# A nanobody against a YbaK domain protein

The surface this nanobody covers combines hydrophobic strand residues, exposed backbone, a group of lysines and an acidic patch. It belongs to a YbaK/aminoacyl-tRNA synthetase-associated domain-containing protein from unclassified Candidatus Gracilibacteria, and the sequence may represent just one domain. All structures and binding changes described here are computational predictions, not observations.

Target: MQRIFDKLDELKINYKNFSHNPTFTCAEARNVEIPGKRVKSLLLNNKSKLKFFMIVLEDEKRLDVKKLQKMLGEAKLSFMSGDLIFEKTGVEIGHISPFALINNLEKDIKVIFDLELKDEEVGFHPLRNDNTVVLNLGSMEIFLKDLNIEYFYLEL

Starting nanobody: QVQLVESGGGLVQPGGSLRLSCAASGFKFRNYGMSWVRQAPGEGFEWVSSIFVQGQVLDGDSAKGRFTTSRDDAKNTLYLQMSNLQPEDTGVYYCATDDGGDDLEDLRSWGQGTQVTVSS

Folding the sequences together gives this model.
Amino acid sequence: MQRIFDKLDELKINYKNFSHNPTFTCAEARNVEIPGKRVKSLLLNNKSKLKFFMIVLEDEKRLDVKKLQKMLGEAKLSFMSGDLIFEKTGVEIGHISPFALINNLEKDIKVIFDLELKDEEVGFHPLRNDNTVVLNLGSMEIFLKDLNIEYFYLEL
Amino acid sequence: QVQLVESGGGLVQPGGSLRLSCAASGFKFRNYGMSWVRQAPGEGFEWVSSIFVQGQVLDGDSAKGRFTTSRDDAKNTLYLQMSNLQPEDTGVYYCATDDGGDDLEDLRSWGQGTQVTVSS
Repeated sequence: MQRIFDKLDELKINYKNFSHNPTFTCAEARNVEIPGKRVKSLLLNNKSKLKFFMIVLEDEKRLDVKKLQKMLGEAKLSFMSGDLIFEKTGVEIGHISPFALINNLEKDIKVIFDLELKDEEVGFHPLRNDNTVVLNLGSMEIFLKDLNIEYFYLEL
Repeated sequence: QVQLVESGGGLVQPGGSLRLSCAASGFKFRNYGMSWVRQAPGEGFEWVSSIFVQGQVLDGDSAKGRFTTSRDDAKNTLYLQMSNLQPEDTGVYYCATDDGGDDLEDLRSWGQGTQVTVSS
């Protein structure tokens, strides 16, 4: 967690951190009073397991996996297992956010933001599910650029 | 070693309901997607539904509107709540660990199955 705050301070990114009870699901997260849009971060791999994607979208929105497959030109996309998530990000399932990519040393996870989130204030877990960092999504782009993590926007 | 044991099958009249359970052991259940698959007499396997570690559920055409897939990670148990059952739903229902998605290719470990018979 402190690594995230130190990095954000180094990049001169404005953020607010909120401490709360641990959340393990989107339903639990909705019971926590925090400003900003509530999002989820889903990790997927392609059939060959050579391409990896983190999909960021509003927590109540259902990801249309078939639509995403067509948009990315992939025959098949699958949700990553908890073991593979931990291998690539060092975090447990309930702690997933773009901040976890500070641990993605291979830089092989591409981030896809839902276009509707552009320029919104968004909350993300800073490697712990008992804290939420709220920042402008443009600031998350700065964070990802500093990590050399590829990102882009799609209409999901 | 991975063990998957299905239960809750049986004989039910058309329009009836059943709740299937799949008890899992020998692996870190909460880290894996899980799937339900069925095989009607004399037919191949049909993917029914999948549930993944982040809560996303994918339903096959046979499951939409009638079946609800859920999991209890604390009890290492996968569930299939079936409603409005019809004779076409007759078959053996298996649970499996799912390495990926909405088809049979991604299924790694399978249970022994539980029989569901829908008949008047």

Numbering is sequential along each chain, without an antibody scheme. Each candidate alters the nanobody and is compared with the working design, the best so far, which is initially the starting sequence.

## Candidate 1

Asp99→Val with Glu105→Tyr is disfavored by the calculation. These CDR3 carboxylates form salt bridges with the target's Lys49 and Lys47, respectively, which neutral side chains cannot replace. The variant has no reliable placement, so lost charge pairing is only a likely explanation.

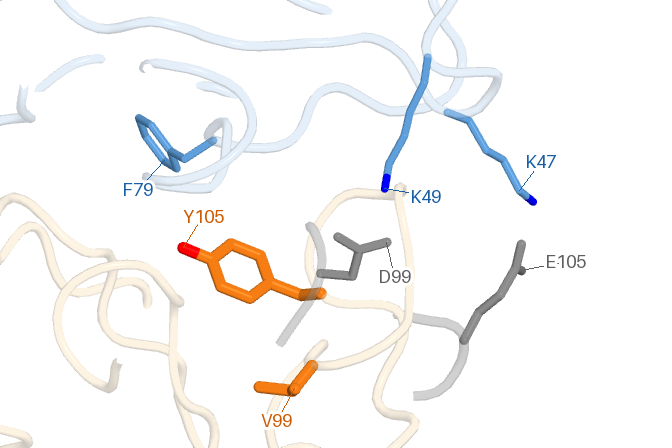
Asp99→Val and Glu105→Tyr laid onto the earlier pose near Lys47, Lys49 and Phe79, with old side chains gray, new ones orange and target residues blue. These views use one predicted model apiece and draw its polar contacts as dashes; the discussion ignores those that don't recur across predictions.

## Candidate 2

Asn31→Gln and Tyr32→Phe, both in CDR1, underperform in silico. Both original residues hydrogen-bond to the target's helical Asp83, and Asn31 also meets Gly82 backbone to backbone. The new pose is uncertain, but lengthening the amide and removing the hydroxyl could disturb this network.

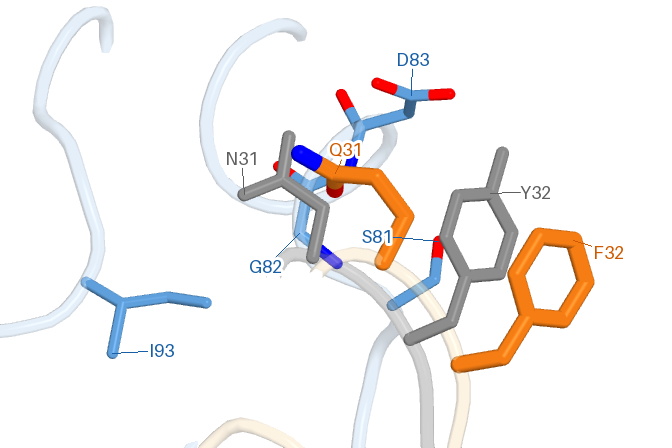
Asn31→Gln and Tyr32→Phe beside target Ser81, Gly82 and Asp83.

## Candidate 3

Combining Val53→Glu with Asp103→Tyr is predicted to be damaging. In CDR2, Val53 rests against the target's Ile93, while Asp103 in CDR3 pairs with its Lys76. No dependable pose emerges. A charge beside a hydrophobic residue and a lost salt bridge are both plausible costs.

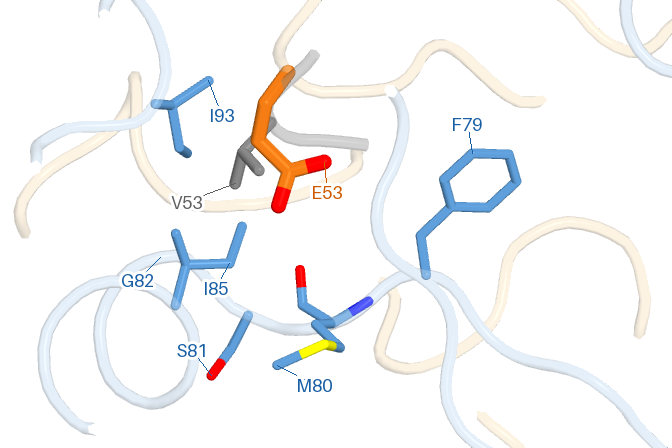
Val53→Glu near target Phe79, Ile85 and Ile93.

## Candidate 4

The calculation disfavors Asn31→His with Leu58→Phe. A histidine ring may fit poorly where Asn31 meets the target's Gly82 and Asp83. Leu58 in CDR2 has no persistent target contact, and with the variant's position unresolved, neither substitution can be singled out.

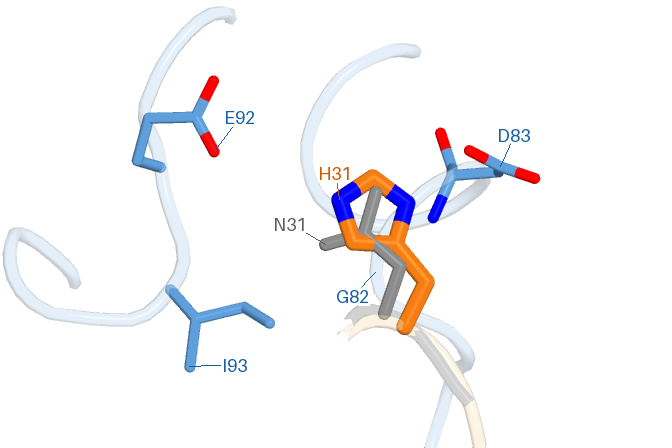
Asn31→His beside target Gly82 and Asp83.

## Candidate 5

Val53→Leu, Val57→Ile and Arg108→Gly together underperform in silico. Val53 touches the target's Ile93, Val57 in CDR2 hydrogen-bonds through its backbone to the target's Arg62, and Arg108 in CDR3 has no steady partner. Extra CDR2 bulk may be unwelcome, though the complex is too uncertain to tell.

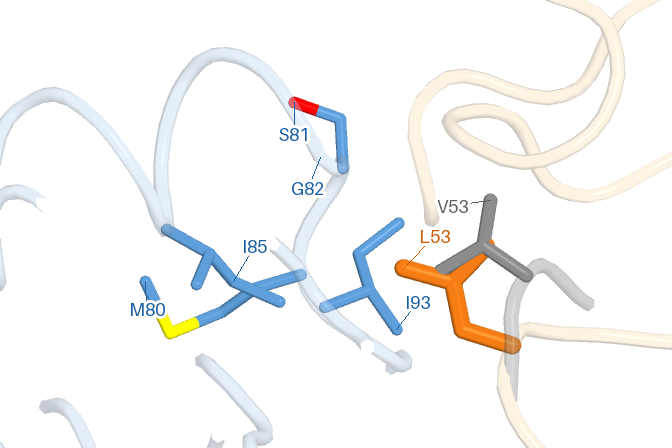
Val53→Leu near target Met80, Ile85 and Ile93.

## Candidate 6

Val53→Pro, Gln56→Val and Leu104→Ile are favored by the calculation and enter the working design. Pro53 keeps the contact with the target's Ile93 and may stiffen CDR2. Where Gln56 lay against the target's Phe79, Val56 also reaches Leu42, a sensible match for these hydrophobic strand residues.

Position 104 in CDR3 makes no lasting contact before or after, while the nanobody's Tyr32 gains one with target Ser81. Better CDR2 packing is a reasonable inference, but the credit is shared.

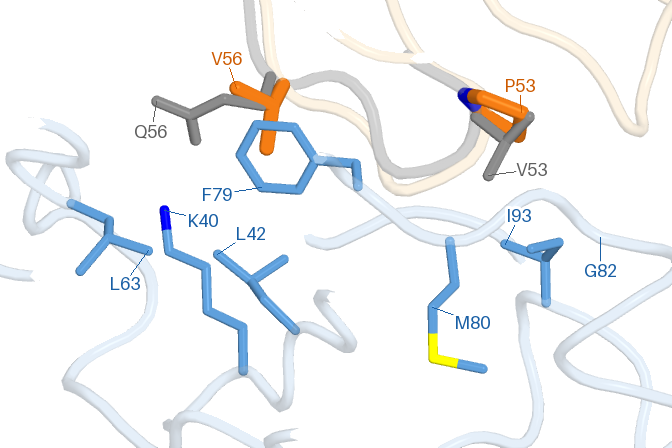
Val53→Pro and Gln56→Val with target Leu42, Phe79 and Ile93.

## Candidate 7

Asp99→Glu with Asp103→Glu is predicted to be advantageous, and both are carried forward. Each keeps its charge and gains a methylene. Asp103 has only grazed the target's Lys76 since the previous change, whereas Glu103 forms a salt bridge with it. Position 99 gives up its bridge to target Lys49 and only brushes Lys49, Ser78 and Phe79. The longer reach at 103 may outweigh that loss.

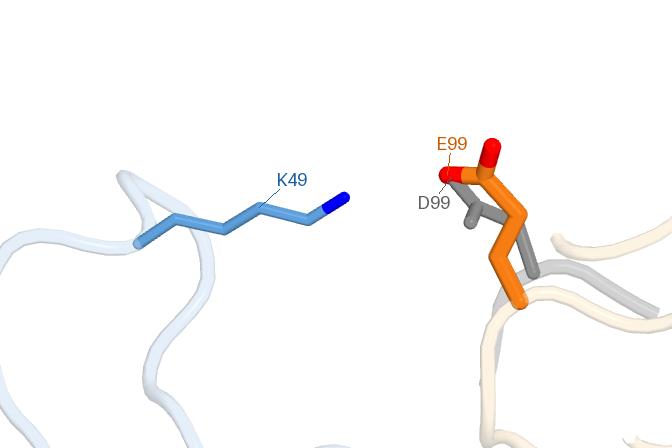
Asp99→Glu beside target Lys49.

## Candidate 8

Tyr32→His with Gly100→Ile underperforms badly in silico. Tyr32 lies against the target's Ser81 and Asp83, hydrogen-bonding to the latter, and Gly100 in CDR3 bonds backbone to backbone with its Phe79. The variant cannot be placed reliably. A branched side chain may obstruct that close approach, and histidine may fall short of Asp83.

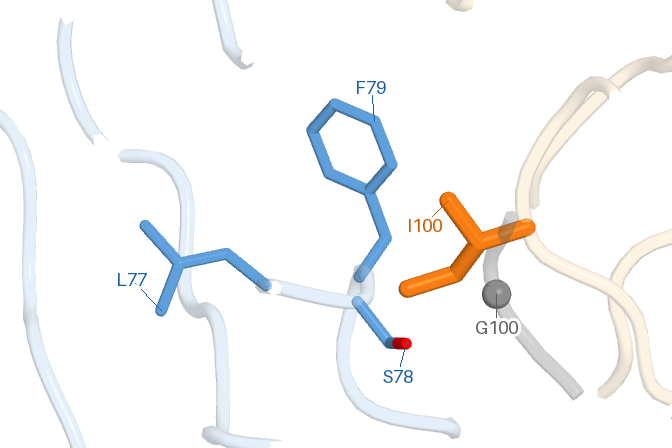
Gly100→Ile laid onto the earlier pose beside target Leu77, Ser78 and Phe79.

## Candidate 9

Phe52→Leu with the reversion Val56→Gln is strongly disfavored by the calculation. Both CDR2 residues cover the target's Phe79, and Val56 also covers its Leu42. Losing an aromatic ring and restoring a polar amide probably weakens this hydrophobic cluster, although no trustworthy pose confirms it.

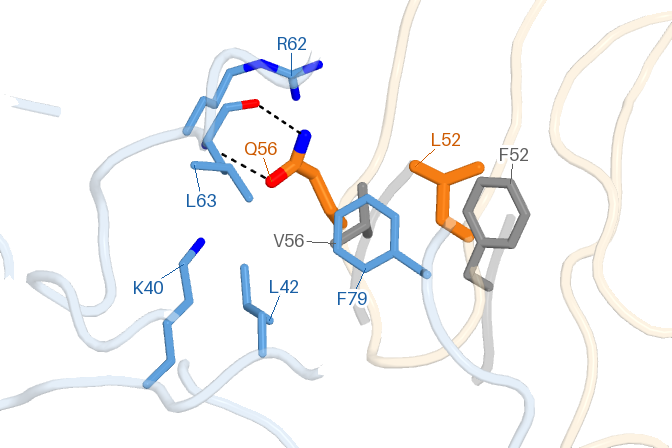
Phe52→Leu and Val56→Gln near target Leu42 and Phe79.

## Candidate 10

Lys28→Arg with Asp98→Asn outperforms in silico, and the pair joins the working design. In CDR1, Lys28 pairs with the target's Glu92, but Arg28 pairs with its Asp83, against which the nanobody's Asn31 now also packs. The guanidinium group may consolidate this polar network. Position 98 in CDR3 has no stable target contact in either form, so any contribution from it is unexplained.

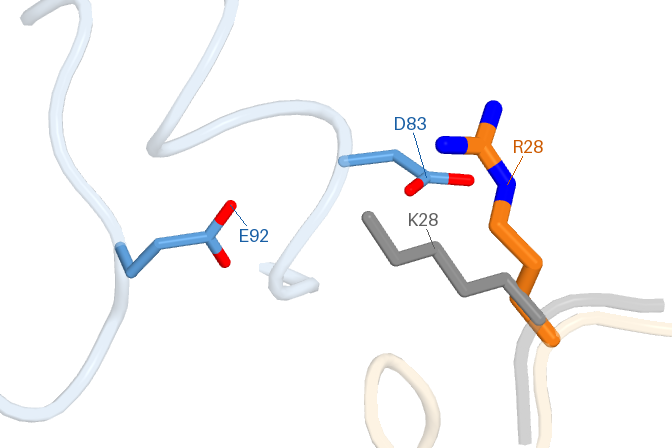
Lys28→Arg with target Asp83 and Glu92.

## Candidate 11

Arg28→Tyr with Phe52→Pro is predicted to be highly damaging. Tyr28 loses the salt bridge to the target's Asp83 and finds no steady replacement. Pro52 still touches target Phe79, presumably less extensively than an aromatic ring. The nanobody's Pro53 gains contact with Ser81, but Asn31 and Tyr32 stop packing against Asp83 and Ser81, respectively, suggesting a looser CDR1.

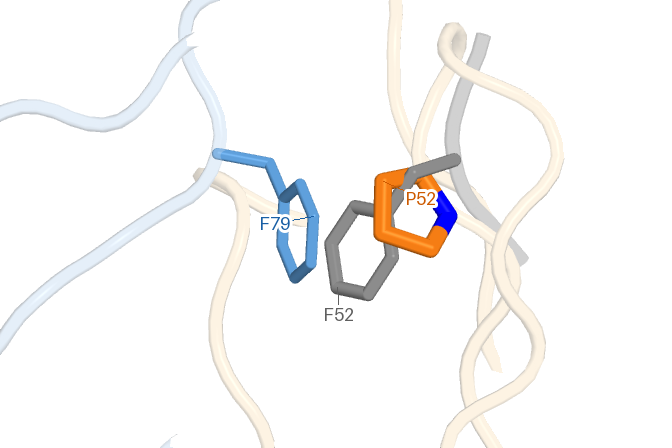
Phe52→Pro against target Phe79.

## Candidate 12

The calculation strongly disfavors the CDR2 set Pro53→Leu, Gln54→Phe and Val57→Ala. Gln54 hydrogen-bonds to the backbone of the target's Leu43 and Met80 and nestles against Leu43 and Ile85. A phenyl ring cannot supply those bonds. The contacts of Pro53 with target Ile93 and Val57 with target Arg62 may also suffer, but the new arrangement is undetermined.

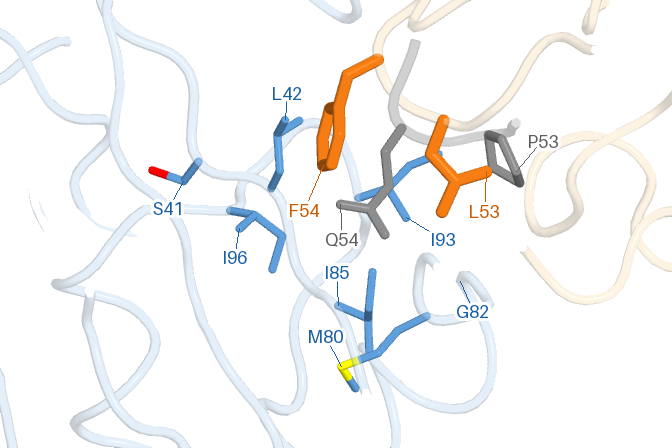
Pro53→Leu and Gln54→Phe among target Leu42, Met80, Ile85 and Ile93.

## Candidate 13

Gln54→Val with Asp102→Glu underperforms by a wide margin in silico. Val54 contacts the target's Leu42 and Ile93 but forfeits glutamine's hydrogen bonds. In CDR3, Asp102 forms a salt bridge with target Lys66, whereas Glu102 only skims Val65 and Lys66. Keeping the charge apparently does not guarantee the right geometry.

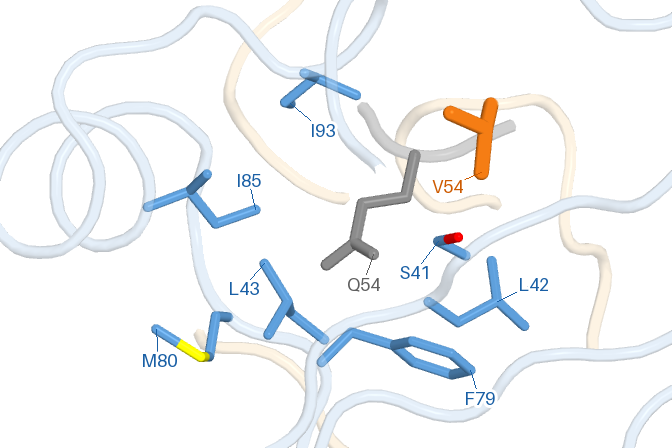
Gln54→Val near target Leu42, Leu43, Met80 and Ile93.

## Candidate 14

Arg28→His with Gly100→Tyr is heavily disfavored by the calculation. The shorter, mostly neutral histidine drops the bridge to the target's Asp83. Tyr100 contacts and hydrogen-bonds to target Lys49 and Ser78, but glycine's backbone bond to Phe79 disappears. The nanobody's Asn31 also loses its hold on Asp83, and Tyr32 its contact with Ser81. The new interactions seem to be poor compensation.

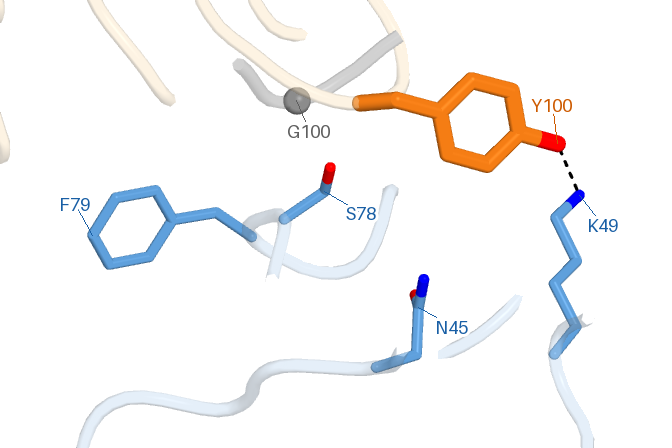
Gly100→Tyr beside target Lys49, Ser78 and Phe79.

## Candidate 15

Glu99→Tyr, Glu103→Lys and Asp106→Glu, all in CDR3, are predicted to be severely damaging. Glu99 has only glancing contacts, but Glu103 by now bridges the target's Lys66 and Lys76, and Asp106 also pairs with Lys76. With no credible pose to inspect, repulsion between Lys103 and those lysines is a likely but unproven cause.

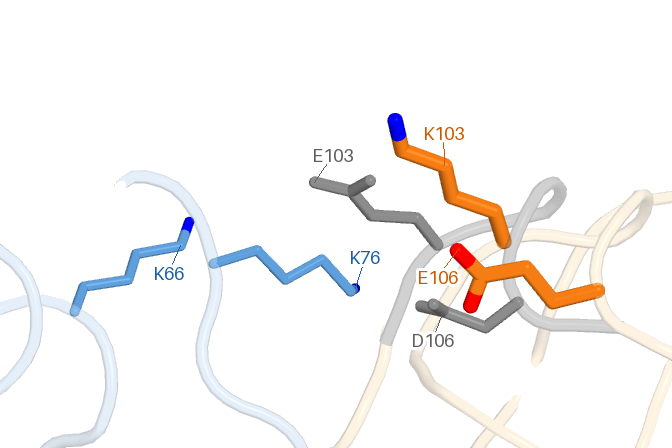
Glu103→Lys and Asp106→Glu near target Lys66 and Lys76.

## Candidate 16

Gly100→Ala with Glu103→Ala greatly underperforms in silico. Ala100 loses the backbone bond to the target's Phe79 and merely grazes Lys76 and Ser78, hinting that even a methyl group is unwelcome. Ala103 cannot bridge target Lys66 and Lys76, and only brushes the latter. The nanobody's Asp102 picks up Lys76, while its Arg30 loses a salt bridge to target Glu92.

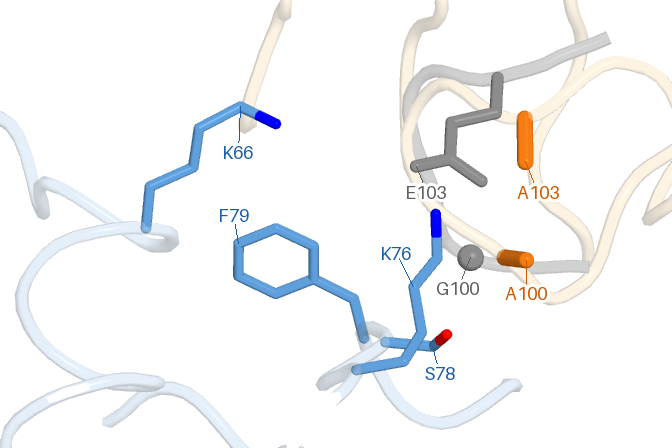
Gly100→Ala and Glu103→Ala with target Lys66, Lys76, Ser78 and Phe79.

## Candidate 17

Gln54→Glu with Val56→Gln is strongly disfavored by the calculation. Glu54 lacks the amide's hydrogen-bond donor and trades the target's Leu43 and Met80 backbone for that of Gly94. It lies against Leu42, Ile93 and Ile96, probably a costly setting for a charge.

Gln56 keeps target Phe79 and bonds to the Leu63 backbone but loses Leu42. In CDR1, Arg28 switches from target Asp83 to Glu92, and Asn31 no longer packs against Asp83.

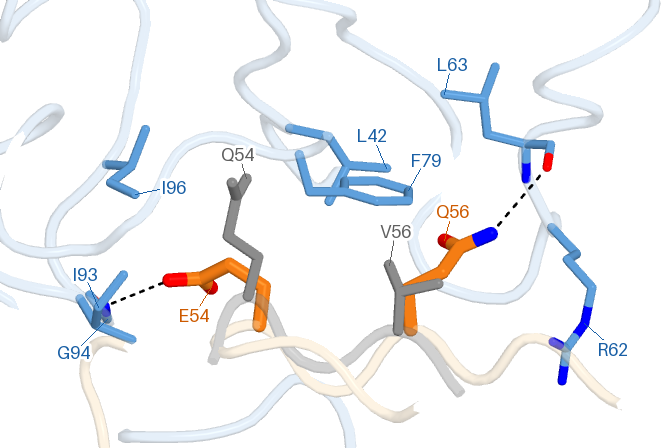
Gln54→Glu and Val56→Gln among target Leu42, Leu63, Phe79, Ile93 and Gly94.

## Candidate 18

For Gln54→Met with Val57→Ile, the predicted damage is large. Methionine approximates glutamine's length but only touches the target's Ile93, with none of the former hydrogen bonds. Ile57 retains just a faint contact with target Arg62 in place of the backbone bond. Either loss could matter.

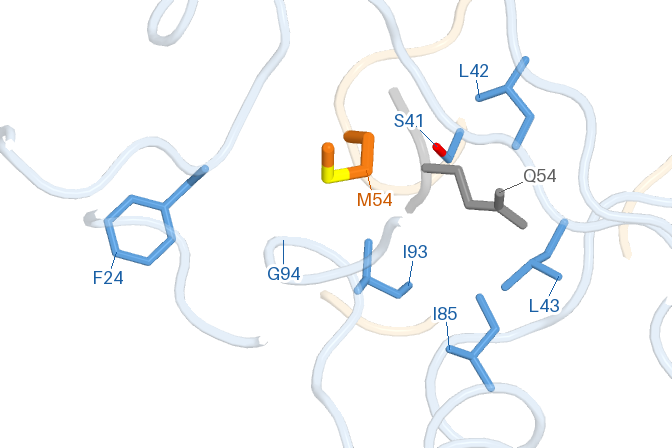
Gln54→Met near target Leu43, Ile85 and Ile93.

## The resulting design

The best design overall is candidate 10, which carries Lys28→Arg, Val53→Pro, Gln56→Val, Asp98→Asn, Asp99→Glu, Asp103→Glu and Leu104→Ile. It far outperforms the starting nanobody in silico, with moderate confidence in the modelled interface.

Final nanobody: QVQLVESGGGLVQPGGSLRLSCAASGFRFRNYGMSWVRQAPGEGFEWVSSIFPQGVVLDGDSAKGRFTTSRDDAKNTLYLQMSNLQPEDTGVYYCATNEGGDEIEDLRSWGQGTQVTVSS

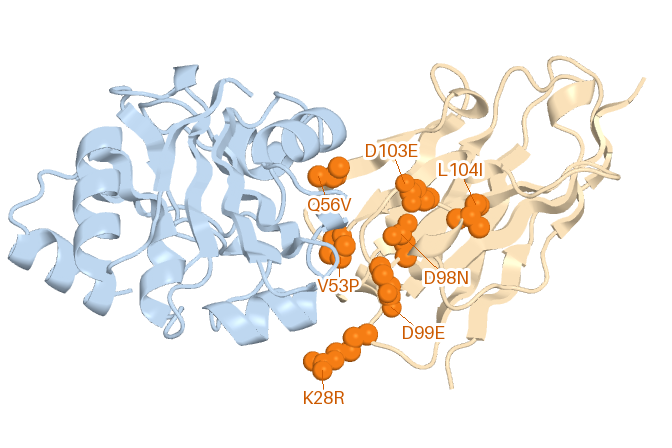
The final complex, with the target pale blue, the nanobody pale orange and side chains that differ from the start as orange spheres.

## What this target wants

Substitutions always came in groups, so preferences at single positions are inferences.

In CDR1, the predictions favor Arg28, Asn31 and Tyr32 gathered around the target's Asp83, with Arg30 facing its Glu92. In CDR2, they favor aromatic Phe52 and compact, nonpolar Pro53 and Val56 over the target's Phe79, Ile93 and Leu42. Gln54 supplies a neutral amide for the target backbone at Leu43 and Met80, and Val57 holds target Arg62 through its main chain. In CDR3, they favor Gly100 against the target's Phe79 backbone, and carboxylates of suitable length, Asp102, Glu103 and Asp106, facing its Lys66 and Lys76.

The predictions argue against removing the positive charge at 28, shrinking the ring at 52, putting hydrophobic or acidic residues at 54, adding a side chain at 100, and neutralizing or reversing the charge at 103.